Side-chain changes in a minibinder against a Methanobacterium VRR-NUC domain-containing protein

Target sequence, possibly one domain of the protein: MTGRNQYKTLDQWWKIDDEQLKTPEHDELLIWLLKKENLKKIITAKDPEALNWDWKNVKIHAEEYIIAENGYRVGAPDIIFSIPRHPTNECETNHSNKNISPSCGSDHKYNPHEHYQHYSRYFIEIKPEITNFGSTLRQLKLYISYGYEGKAYLLTEDQRYKEEFETQGIKVIYPPKIQSNL

Starting minibinder, 63 residues: MIVIVLPEELGLDPESAAGIAIIAVDLPEGRQAFRLIRYRDATDEERRDAFRAALERLEERAR

Structure prediction before any mutation:
């Protein structure tokens, strides 16, 4: 449909704050996290209470947009993941269906017949090295302001700023040993 | 050598990778590294053009 005379290139598509290509290290970490066993491992190492989340039904998305109320695209965290949750009262009401897990929350298997009505959404930004603390913090605080309070992770190998990020509500996590073959 | 890899070939859910393309880059000794190209909100033609441009740039860096 559109031709080459529109001058659209990779650079044109990812222009604003754009990093058309990230480092090999960044990209391999992102691909590694798209497998839910790997995501579970790294999150639960930081937050042990996450062991009880419904990891079987987690949804993981690379580069999903955060959309402002006016329709503007705020940015796309490297990873957004959603943990399904039930309201307590709705789970108890559904107990009479023997194919539905009986409790809310933390350590039961979900059945496809269950009526999920809520999610907890989290994001992970991957910065293997933090070259500019202030701009990184500003980016993460911006994302947090769109409903990710207490739900923001920074995956980095750079340990210089751990306390500074964590006092701002950003959970710093570290990669496991990364294999070059995925 | 640079080849496009489908998410399924890496055991990934295709919906999880809908906004990216995955490229395998050959490394010495028969190893591979993987790279991502971000192409959000693109038509099929625009994605094809972006892939072409990105592959040219990756080939330059792999030298």
């Amino acid at each position: 449909m559109t031709g080459r005379n529109q001058y659209k290139t990779l650079d044109q598509w990812w222009k604003i704050d754009d990093e058309q290509l990230k480092t090999p290290e960044h990209d391999e970490l992102l691909i590694w996290l798209l497998k839910k066993e790997n995501l579970k491992k790294i999150i639960t190492a930081k937050d042990p209470e996450a062991l009880n989340w419904d990891w079987k039904n987690v949804k993981i998305h690379a580069e999903e947009y955060i959309i402002a109320e006016n329709g503007y695209r705020v940015g796309a965290p490297d990873i957004i993941f959603s943990i399904p949750r039930h309201p307590t009262n709705e789970c108890e009401t559904n107990h009479s269906n023997k194919n539905i897990s009986p409790s809310c929350g933390s350590d039961h298997k979900y059945n496809p017949h269950e009526h999920y009505q809520h999610y907890s959404r989290y994001f992970i930004e991957i910065k293997p090295e933090i070259t500019n603390f202030g701009s990184t913090l500003r980016q993460l605080k911006l994302y947090i302001s769109y409903g990710y309070e207490g739900k923001a992770y920074l995956l980095t190998e750079d340990q210089r700023y751990k306390e500074e990020f964590e006092t701002q509500g950003i959970k710093v996590i570290y990669p496991p040993k990364i294999q070059s073959n995925l | 050598m640079i080849v496009i890899v489908l998410p399924e070939e890496l055991g990934l859910d295709p919906e999880s990778a809908a906004g990216i393309a995955i490229i395998a880059v050959d490394l010495p000794e028969g190893r591979q590294a993987f790279r991502l190209i971000r192409y959000r909100d693109a038509t099929d033609e625009e994605r094809r053009d972006a892939f072409r441009a990105a592959l040219e740039r990756l080939e330059e860096r792999a030298r």

The site on this VRR-NUC protein combined hydrophobic and acidic surfaces. The binder's third strand lay against a target helix, with binder Leu36 on target Asp27, Leu30 and Ile31. Binder loop residues Leu12 and Ser16 met target Leu34 and the Ile60–Ala62 strand, respectively. Binder Arg38 and Arg40 paired with target Glu63, and the binder's helix reached target Trp13. All structures and binding outcomes here came from computation, not measurement.

Each mutant was built on and compared with the working design, meaning the best one so far. All changes were to the binder.

Adding Val3→Arg, Ala33→Arg and Glu45→Trp was predicted to make binding tighter, and all three were carried forward. On the third strand, Ala33 had only grazed the target, whereas arginine formed salt bridges with target Glu25 and Glu28. Positions 3 and 45 had no steady contact before or after. A positive charge reaching this acidic patch was the likeliest benefit, though the binder also shifted.

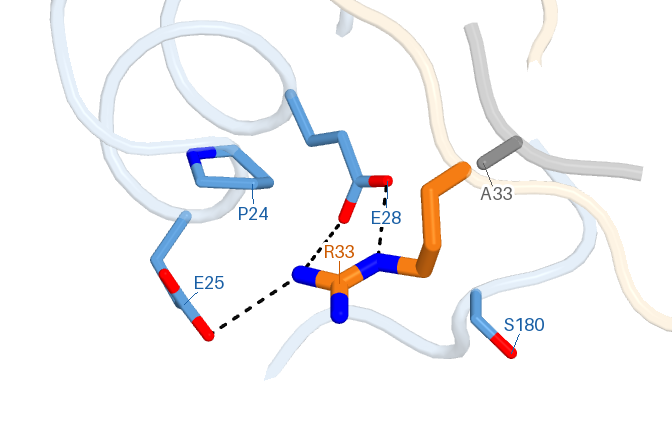
Ala33→Arg near target Glu25 and Glu28, with the old side chain gray, the new one orange and target residues blue. Only one of the repeated predictions is pictured each time, with dashes for its possible hydrogen bonds; the description keeps to bonds found in a majority of the models.

Judged against the working design, Arg38→Met with Tyr39→Thr diminished predicted binding and was dropped. Methionine, on the third strand, rested on target Tyr65 but could not replace arginine's salt bridge to target Glu63. In the following loop, the smaller threonine lost tyrosine's packing on target Trp13. Either loss could have mattered, and the binder moved as well.

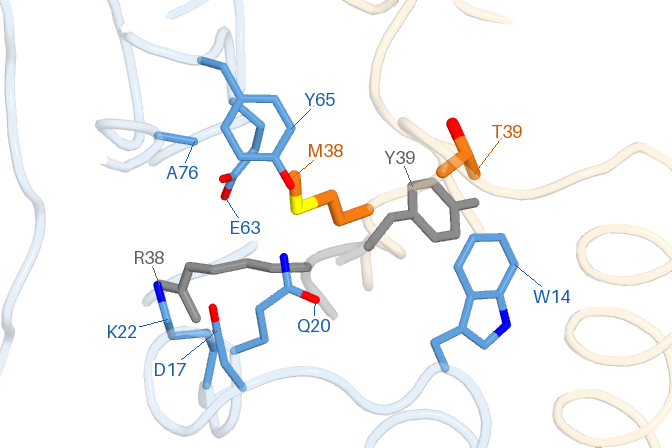
Arg38→Met and Tyr39→Thr with target Lys22, Glu63 and Tyr65.

Introducing Phe34→Val and Ala50→Met gave no real shift in predicted binding, so the working design stood. Valine, on the third strand, kept the packing on target Glu28, Ile31 and Leu182, though a backbone hydrogen bond to that glutamate disappeared. Met50 in the helix found no steady partner. An aromatic ring at position 34 therefore seemed dispensable.

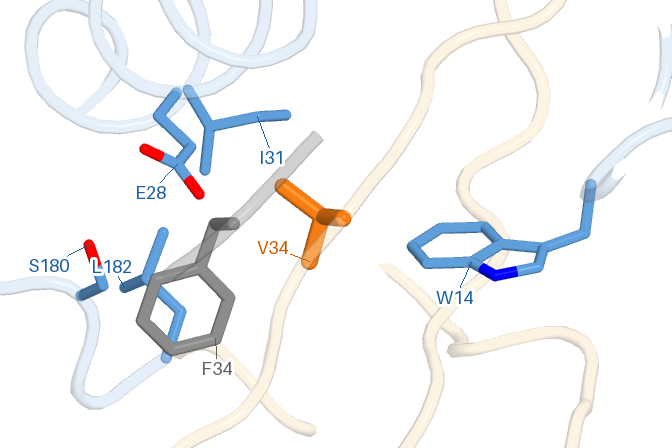
Phe34→Val with target Glu28, Ile31 and Leu182.

With Trp45→Glu and Glu46→Leu added, binding was predicted to be far tighter, and this mutant became the working design. In the binder's helix, Glu46 had rested on target Tyr7. Leucine lay along target Tyr7 through Leu10 and against Trp13, with a backbone hydrogen bond to target Lys8. The binder resettled, bringing its Ile4 onto target Leu10 and its Ile23 onto target Trp13. The restored Glu45 only brushed the target, so the gain probably came from matching a hydrophobic side chain to a hydrophobic patch.

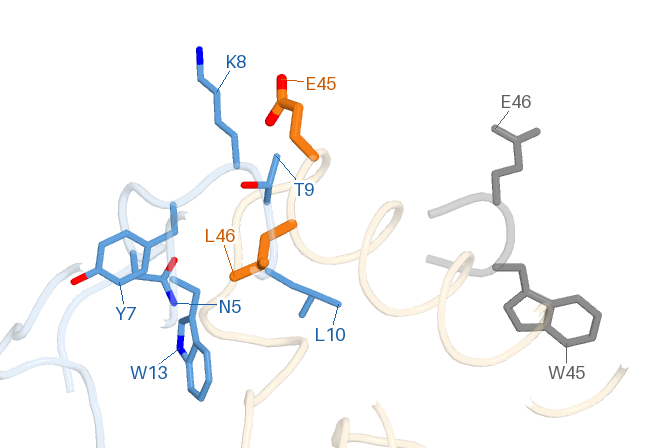
Glu46→Leu and Trp45→Glu with target Tyr7, Lys8, Leu10 and Trp13, the old binder overlaid on the new pose.

Relative to that design, Phe34→Arg with Asp49→Glu reduced predicted binding and was not kept. Arg34 formed a salt bridge with target Glu28 while binder Arg33 lost its own, suggesting that the neighbours competed for one partner. In the helix, Glu49 lost aspartate's packing on target Thr9 and its hydrogen bond to the backbone of target Leu10.

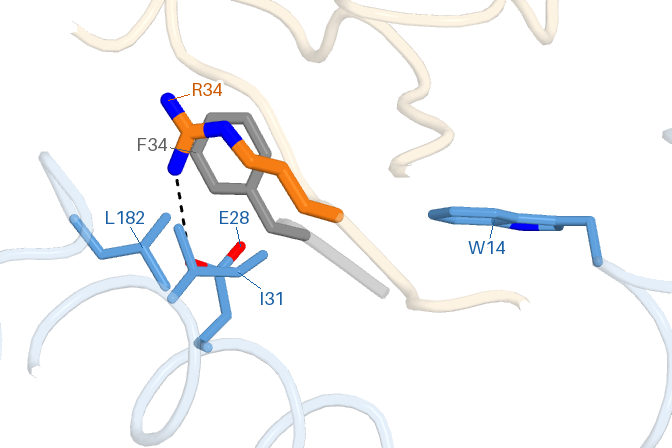
Phe34→Arg with target Glu28 and Ile31.

Introducing Glu15→Asp, Ser16→Phe and Asp41→Ser, all in loops, brought a steep decline in predicted binding, and none was retained. Phenylalanine kept the backbone pairing with target Ala62 but lacked the hydroxyl with which serine had bonded to the backbone of target Ile60. The shorter Asp15 scarcely reached target His61, and the binder shifted. Position 41 had made little contact, which pointed to the other two changes.

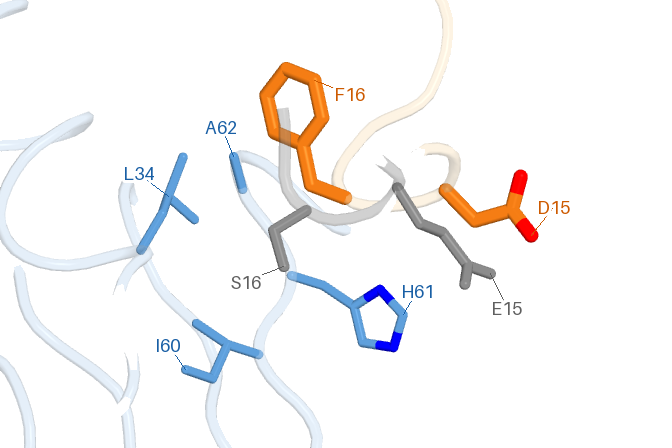
Ser16→Phe and Glu15→Asp with target Leu34, Ile60, His61 and Ala62.

Adding Ile37→Leu, Arg40→Lys and Leu46→Glu was expected to weaken binding, and the mutant was set aside. Leu37 still touched target Trp13, and Lys40 preserved the salt bridge to target Glu63. Glu46, however, gave up target Tyr7 through Leu10 and met only Trp13. This again suggested that the patch suited leucine better than a charged side chain.

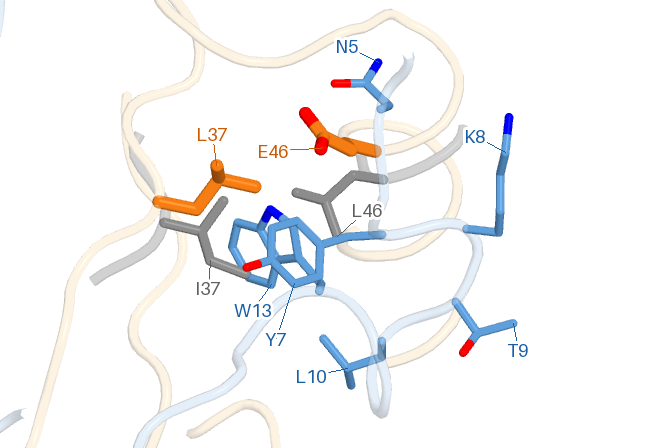
Leu46→Glu and Ile37→Leu with target Tyr7 through Leu10 and Trp13.

Against the working design, Ile2→Leu with Leu12→Asp greatly diminished predicted binding and was discarded. Ile2, on the first strand, had sat against target Leu10 and Trp14, and Leu12 against target Leu34 and Lys35. The mutant could not be placed reliably, so its contacts were unknown. Putting a charge into a nonpolar contact was plausibly the more disruptive change.

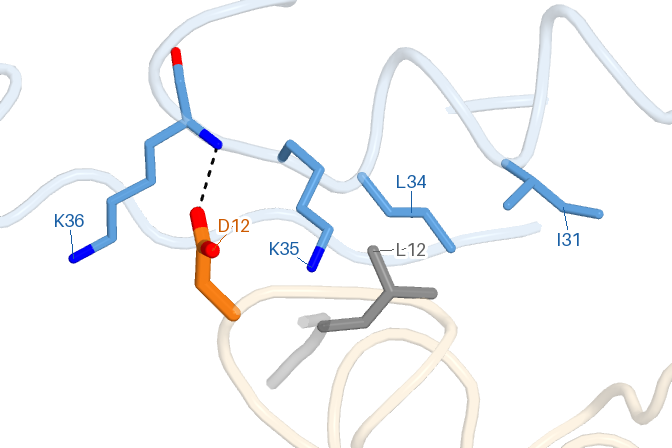
Leu12→Asp with target Leu34 and Lys35.

Introducing Ser16→Glu and Phe34→Tyr produced a large drop in predicted binding, leaving the working design in place. No trustworthy arrangement of the complex emerged to explain it. Glutamate could not have donated serine's hydrogen bond to target Ile60, and tyrosine added a polar group to a ring that had lain against target Ile31 and Leu182.

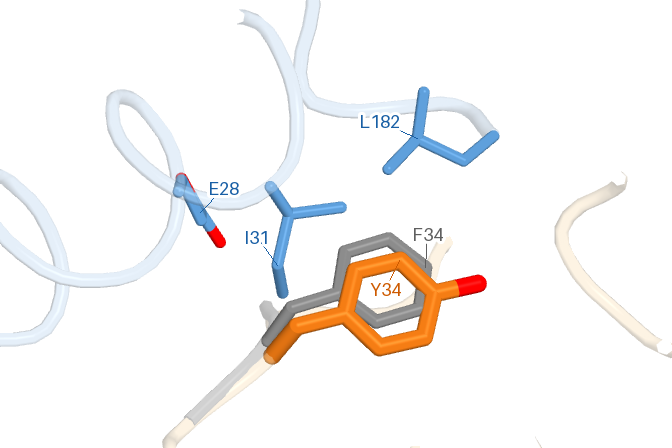
Phe34→Tyr with target Glu28, Ile31 and Leu182.

Adding Ile20→Val and Arg38→Met was predicted to make binding far weaker, and both were dropped. Ile20, on the second strand, had touched target Ala62. Arg38 had hydrogen-bonded to target His26 and formed salt bridges with target Asp27, Glu63 and Asp78. The mutant's placement was uncertain, but this second setback involving Met38 suggested that the acidic cluster needed a positive partner.

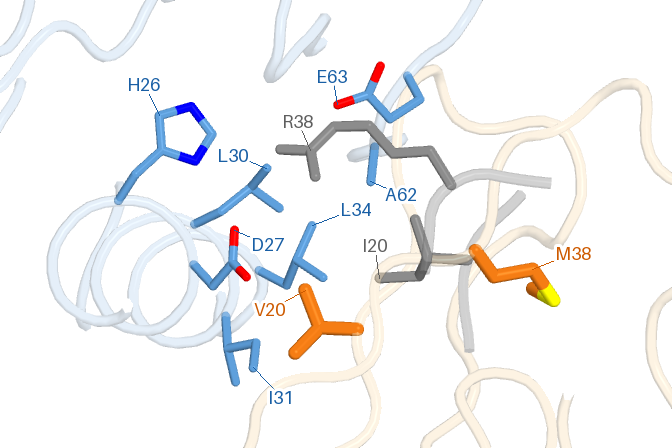
Arg38→Met and Ile20→Val with target His26, Asp27, Ala62 and Glu63, the mutant overlaid on the earlier design's pose.

Compared with the working design, the loop changes Ser16→Asp and Ala42→Lys conferred much poorer predicted binding and were not adopted. Aspartate kept the backbone pairing with target Ala62 but lost the hydrogen bond to target Ile60. Lys42 just reached target Arg73, a like charge, where alanine had made no steady contact. The binder shifted and lost packing on target Leu10, Trp13 and Trp14, so the disturbance apparently spread beyond the loops.

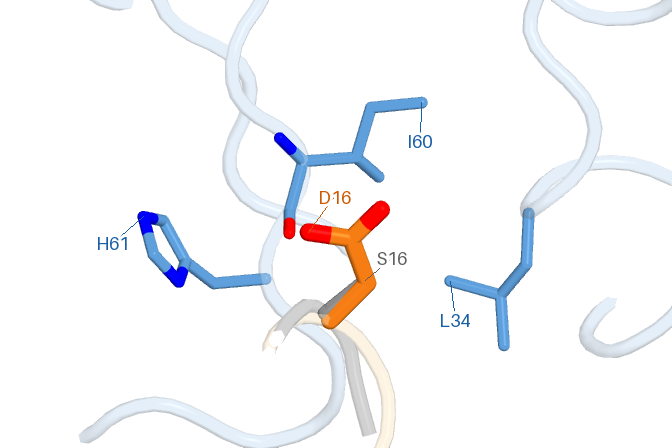
Ser16→Asp with target Leu34, Ile60 and His61.

Introducing Ser16→Asn and Phe34→Leu led to a sharp fall in predicted binding, and neither was kept. Leu34 still packed against target Ile31 and Leu182 but lost the backbone hydrogen bond to target Glu28. Asn16 bonded to the backbone of target Leu34 instead of Ile60, and in the shifted complex binder Arg38 lost its bonds to target His26 and Asp27. Since valine had been tolerated at position 34, the loss of serine was the likelier cause.

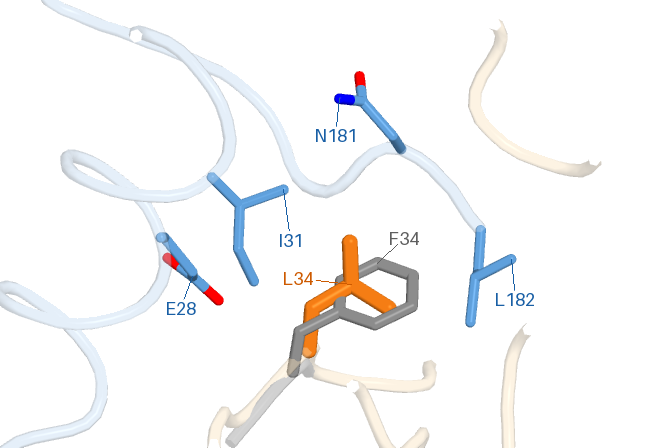
Phe34→Leu with target Glu28, Ile31 and Leu182.

With Ile37→Phe, Glu45→Met and Arg47→Trp added, binding was expected to be far weaker, and the mutant was discarded. On the third strand, Phe37 lost isoleucine's hold on target Trp13, while neither new helix residue engaged the target. The binder moved, pulling its Ile4 and Leu46 off target Leu10. The ring may have been too bulky for this hydrophobic cluster.

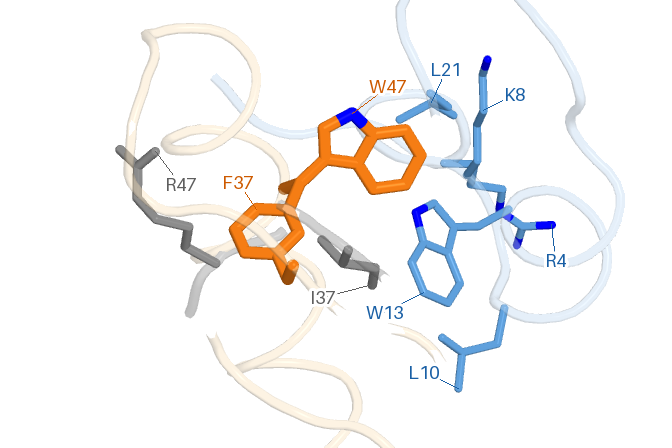
Ile37→Phe and Arg47→Trp with target Lys8, Leu10 and Trp13.

Judged against the working design, Ile37→Leu with Asp49→Ala improved predicted binding, and both were carried forward. Leucine met target Trp13 as isoleucine had. Alanine gave up aspartate's packing on target Thr9 and its hydrogen bond to target Leu10, so the contacts did not explain the gain. Alanine's preference for helices, or removal of a charge beside the hydrophobic patch, may have helped.

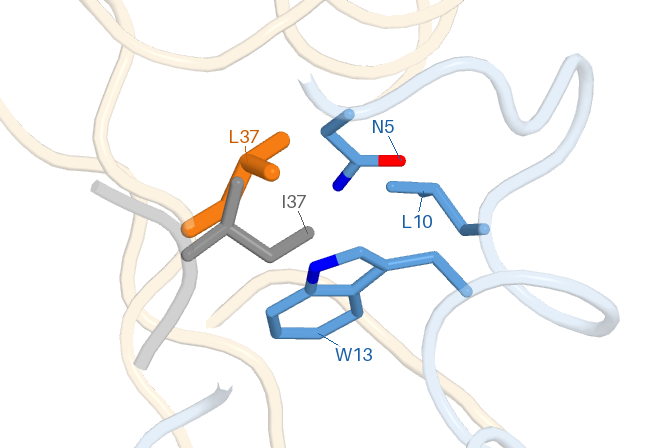
Ile37→Leu with target Asn5, Leu10 and Trp13.

Introducing Leu37→Ile, Arg40→Leu and Ala49→Glu gave a decline in predicted binding, so the working design stayed. Leu40 still lay against target Glu63 and Tyr65 but could form no salt bridge. The binder shifted, with Ile37 meeting target Trp14 instead of Trp13. Glu49 packed on target Thr9, Leu10 and Trp13, more contact than alanine had made, though a carboxylate probably suited that surface poorly.

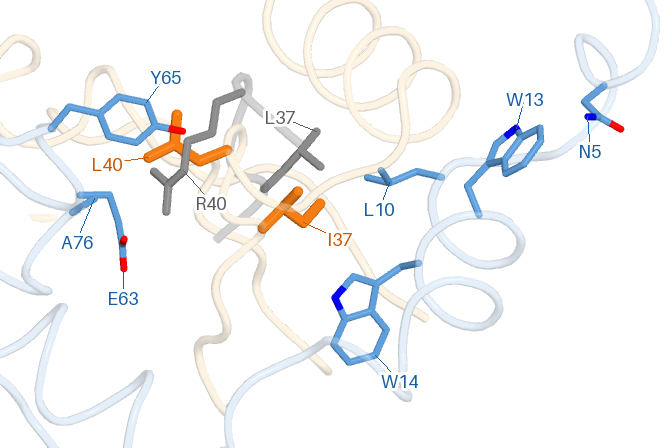
Arg40→Leu and Leu37→Ile with target Trp13, Trp14, Glu63 and Tyr65.

Adding Leu10→Asp and Arg35→Met was predicted to weaken binding greatly, and neither was retained. On the third strand, Arg35 had lain against target Trp13, Trp14 and Pro24 while hydrogen-bonding to the backbone of target Trp14 and Lys22. Methionine, whose side chain cannot donate such bonds, kept only the Trp14 packing. Binder Leu10 had made little contact, but aspartate paired with target Lys36, and nearby binder Ser16 lost its hydrogen bonds to the target strand. Either change could have been responsible.

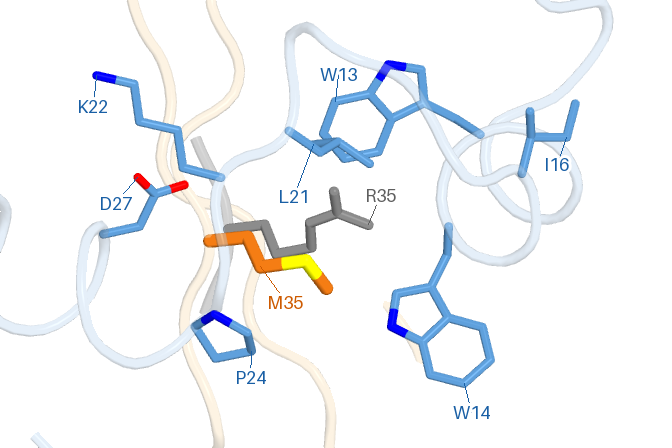
Arg35→Met with target Trp13, Trp14, Lys22 and Pro24.

Set against the working design, Ser16→Tyr, Val25→Phe and Arg35→Val conferred much weaker predicted binding and were dropped. Tyrosine leaned on target Leu34 and Ile60 without serine's side-chain hydrogen bond. Phe25, on the second strand, lost valine's contact with target Trp14, and Val35 reached only target Pro24. The binder shifted, and the three effects could not be separated.

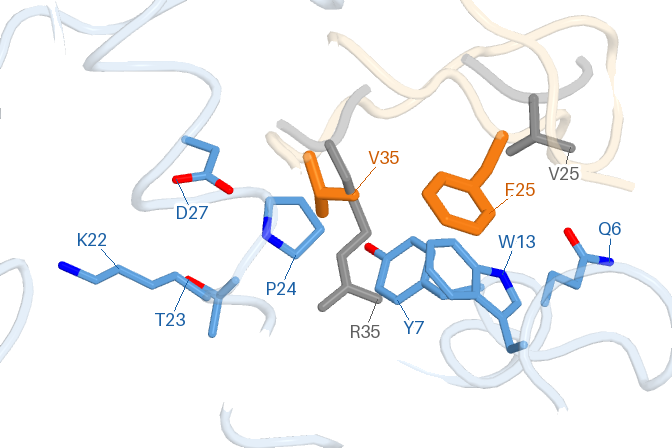
Arg35→Val and Val25→Phe with target Trp13, Lys22 and Pro24.

The best design overall carried Val3→Arg, Ala33→Arg, Ile37→Leu, Glu46→Leu and Asp49→Ala. It was predicted to bind far better than the start, with a confidently modelled interface.

Final sequence: MIRIVLPEELGLDPESAAGIAIIAVDLPEGRQRFRLLRYRDATDELRRAAFRAALERLEERAR

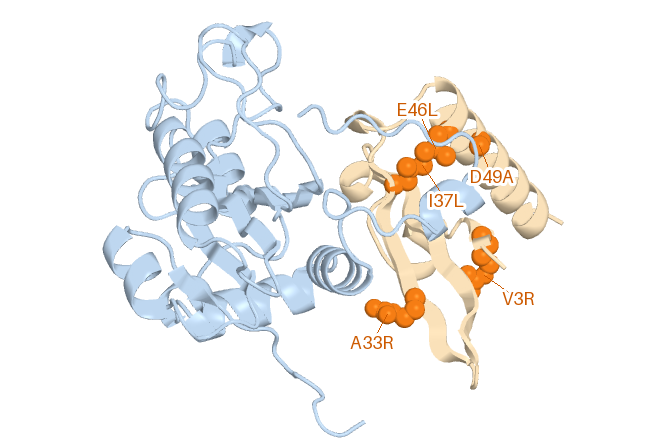
The final complex, with the target pale blue, the binder pale orange and side chains that differ from the start as orange spheres.

The predictions favored aliphatic side chains over target Leu10, Trp13 and Trp14, supplied by binder Leu46, Leu37, Ile2, Ile23 and Val25, with a small, neutral Ala49 alongside. Binder Leu12, Leu36 and phenylalanine or valine at 34 covered the target helix around Ile31 and Leu34. Arginines were favored at binder positions 33, 38 and 40, facing target Glu28, Asp27 and Glu63, and at 35, for both packing and hydrogen bonds to the target backbone. Binder Ser16 suited the edge of the target strand, and every mutant replacing it fared far worse, although each carried other changes too. With the same caveat, the predictions argued against acidic residues at binder positions 12 and 46, bulky rings at 25 and 37, and uncharged replacements for the arginines at 35, 38 and 40.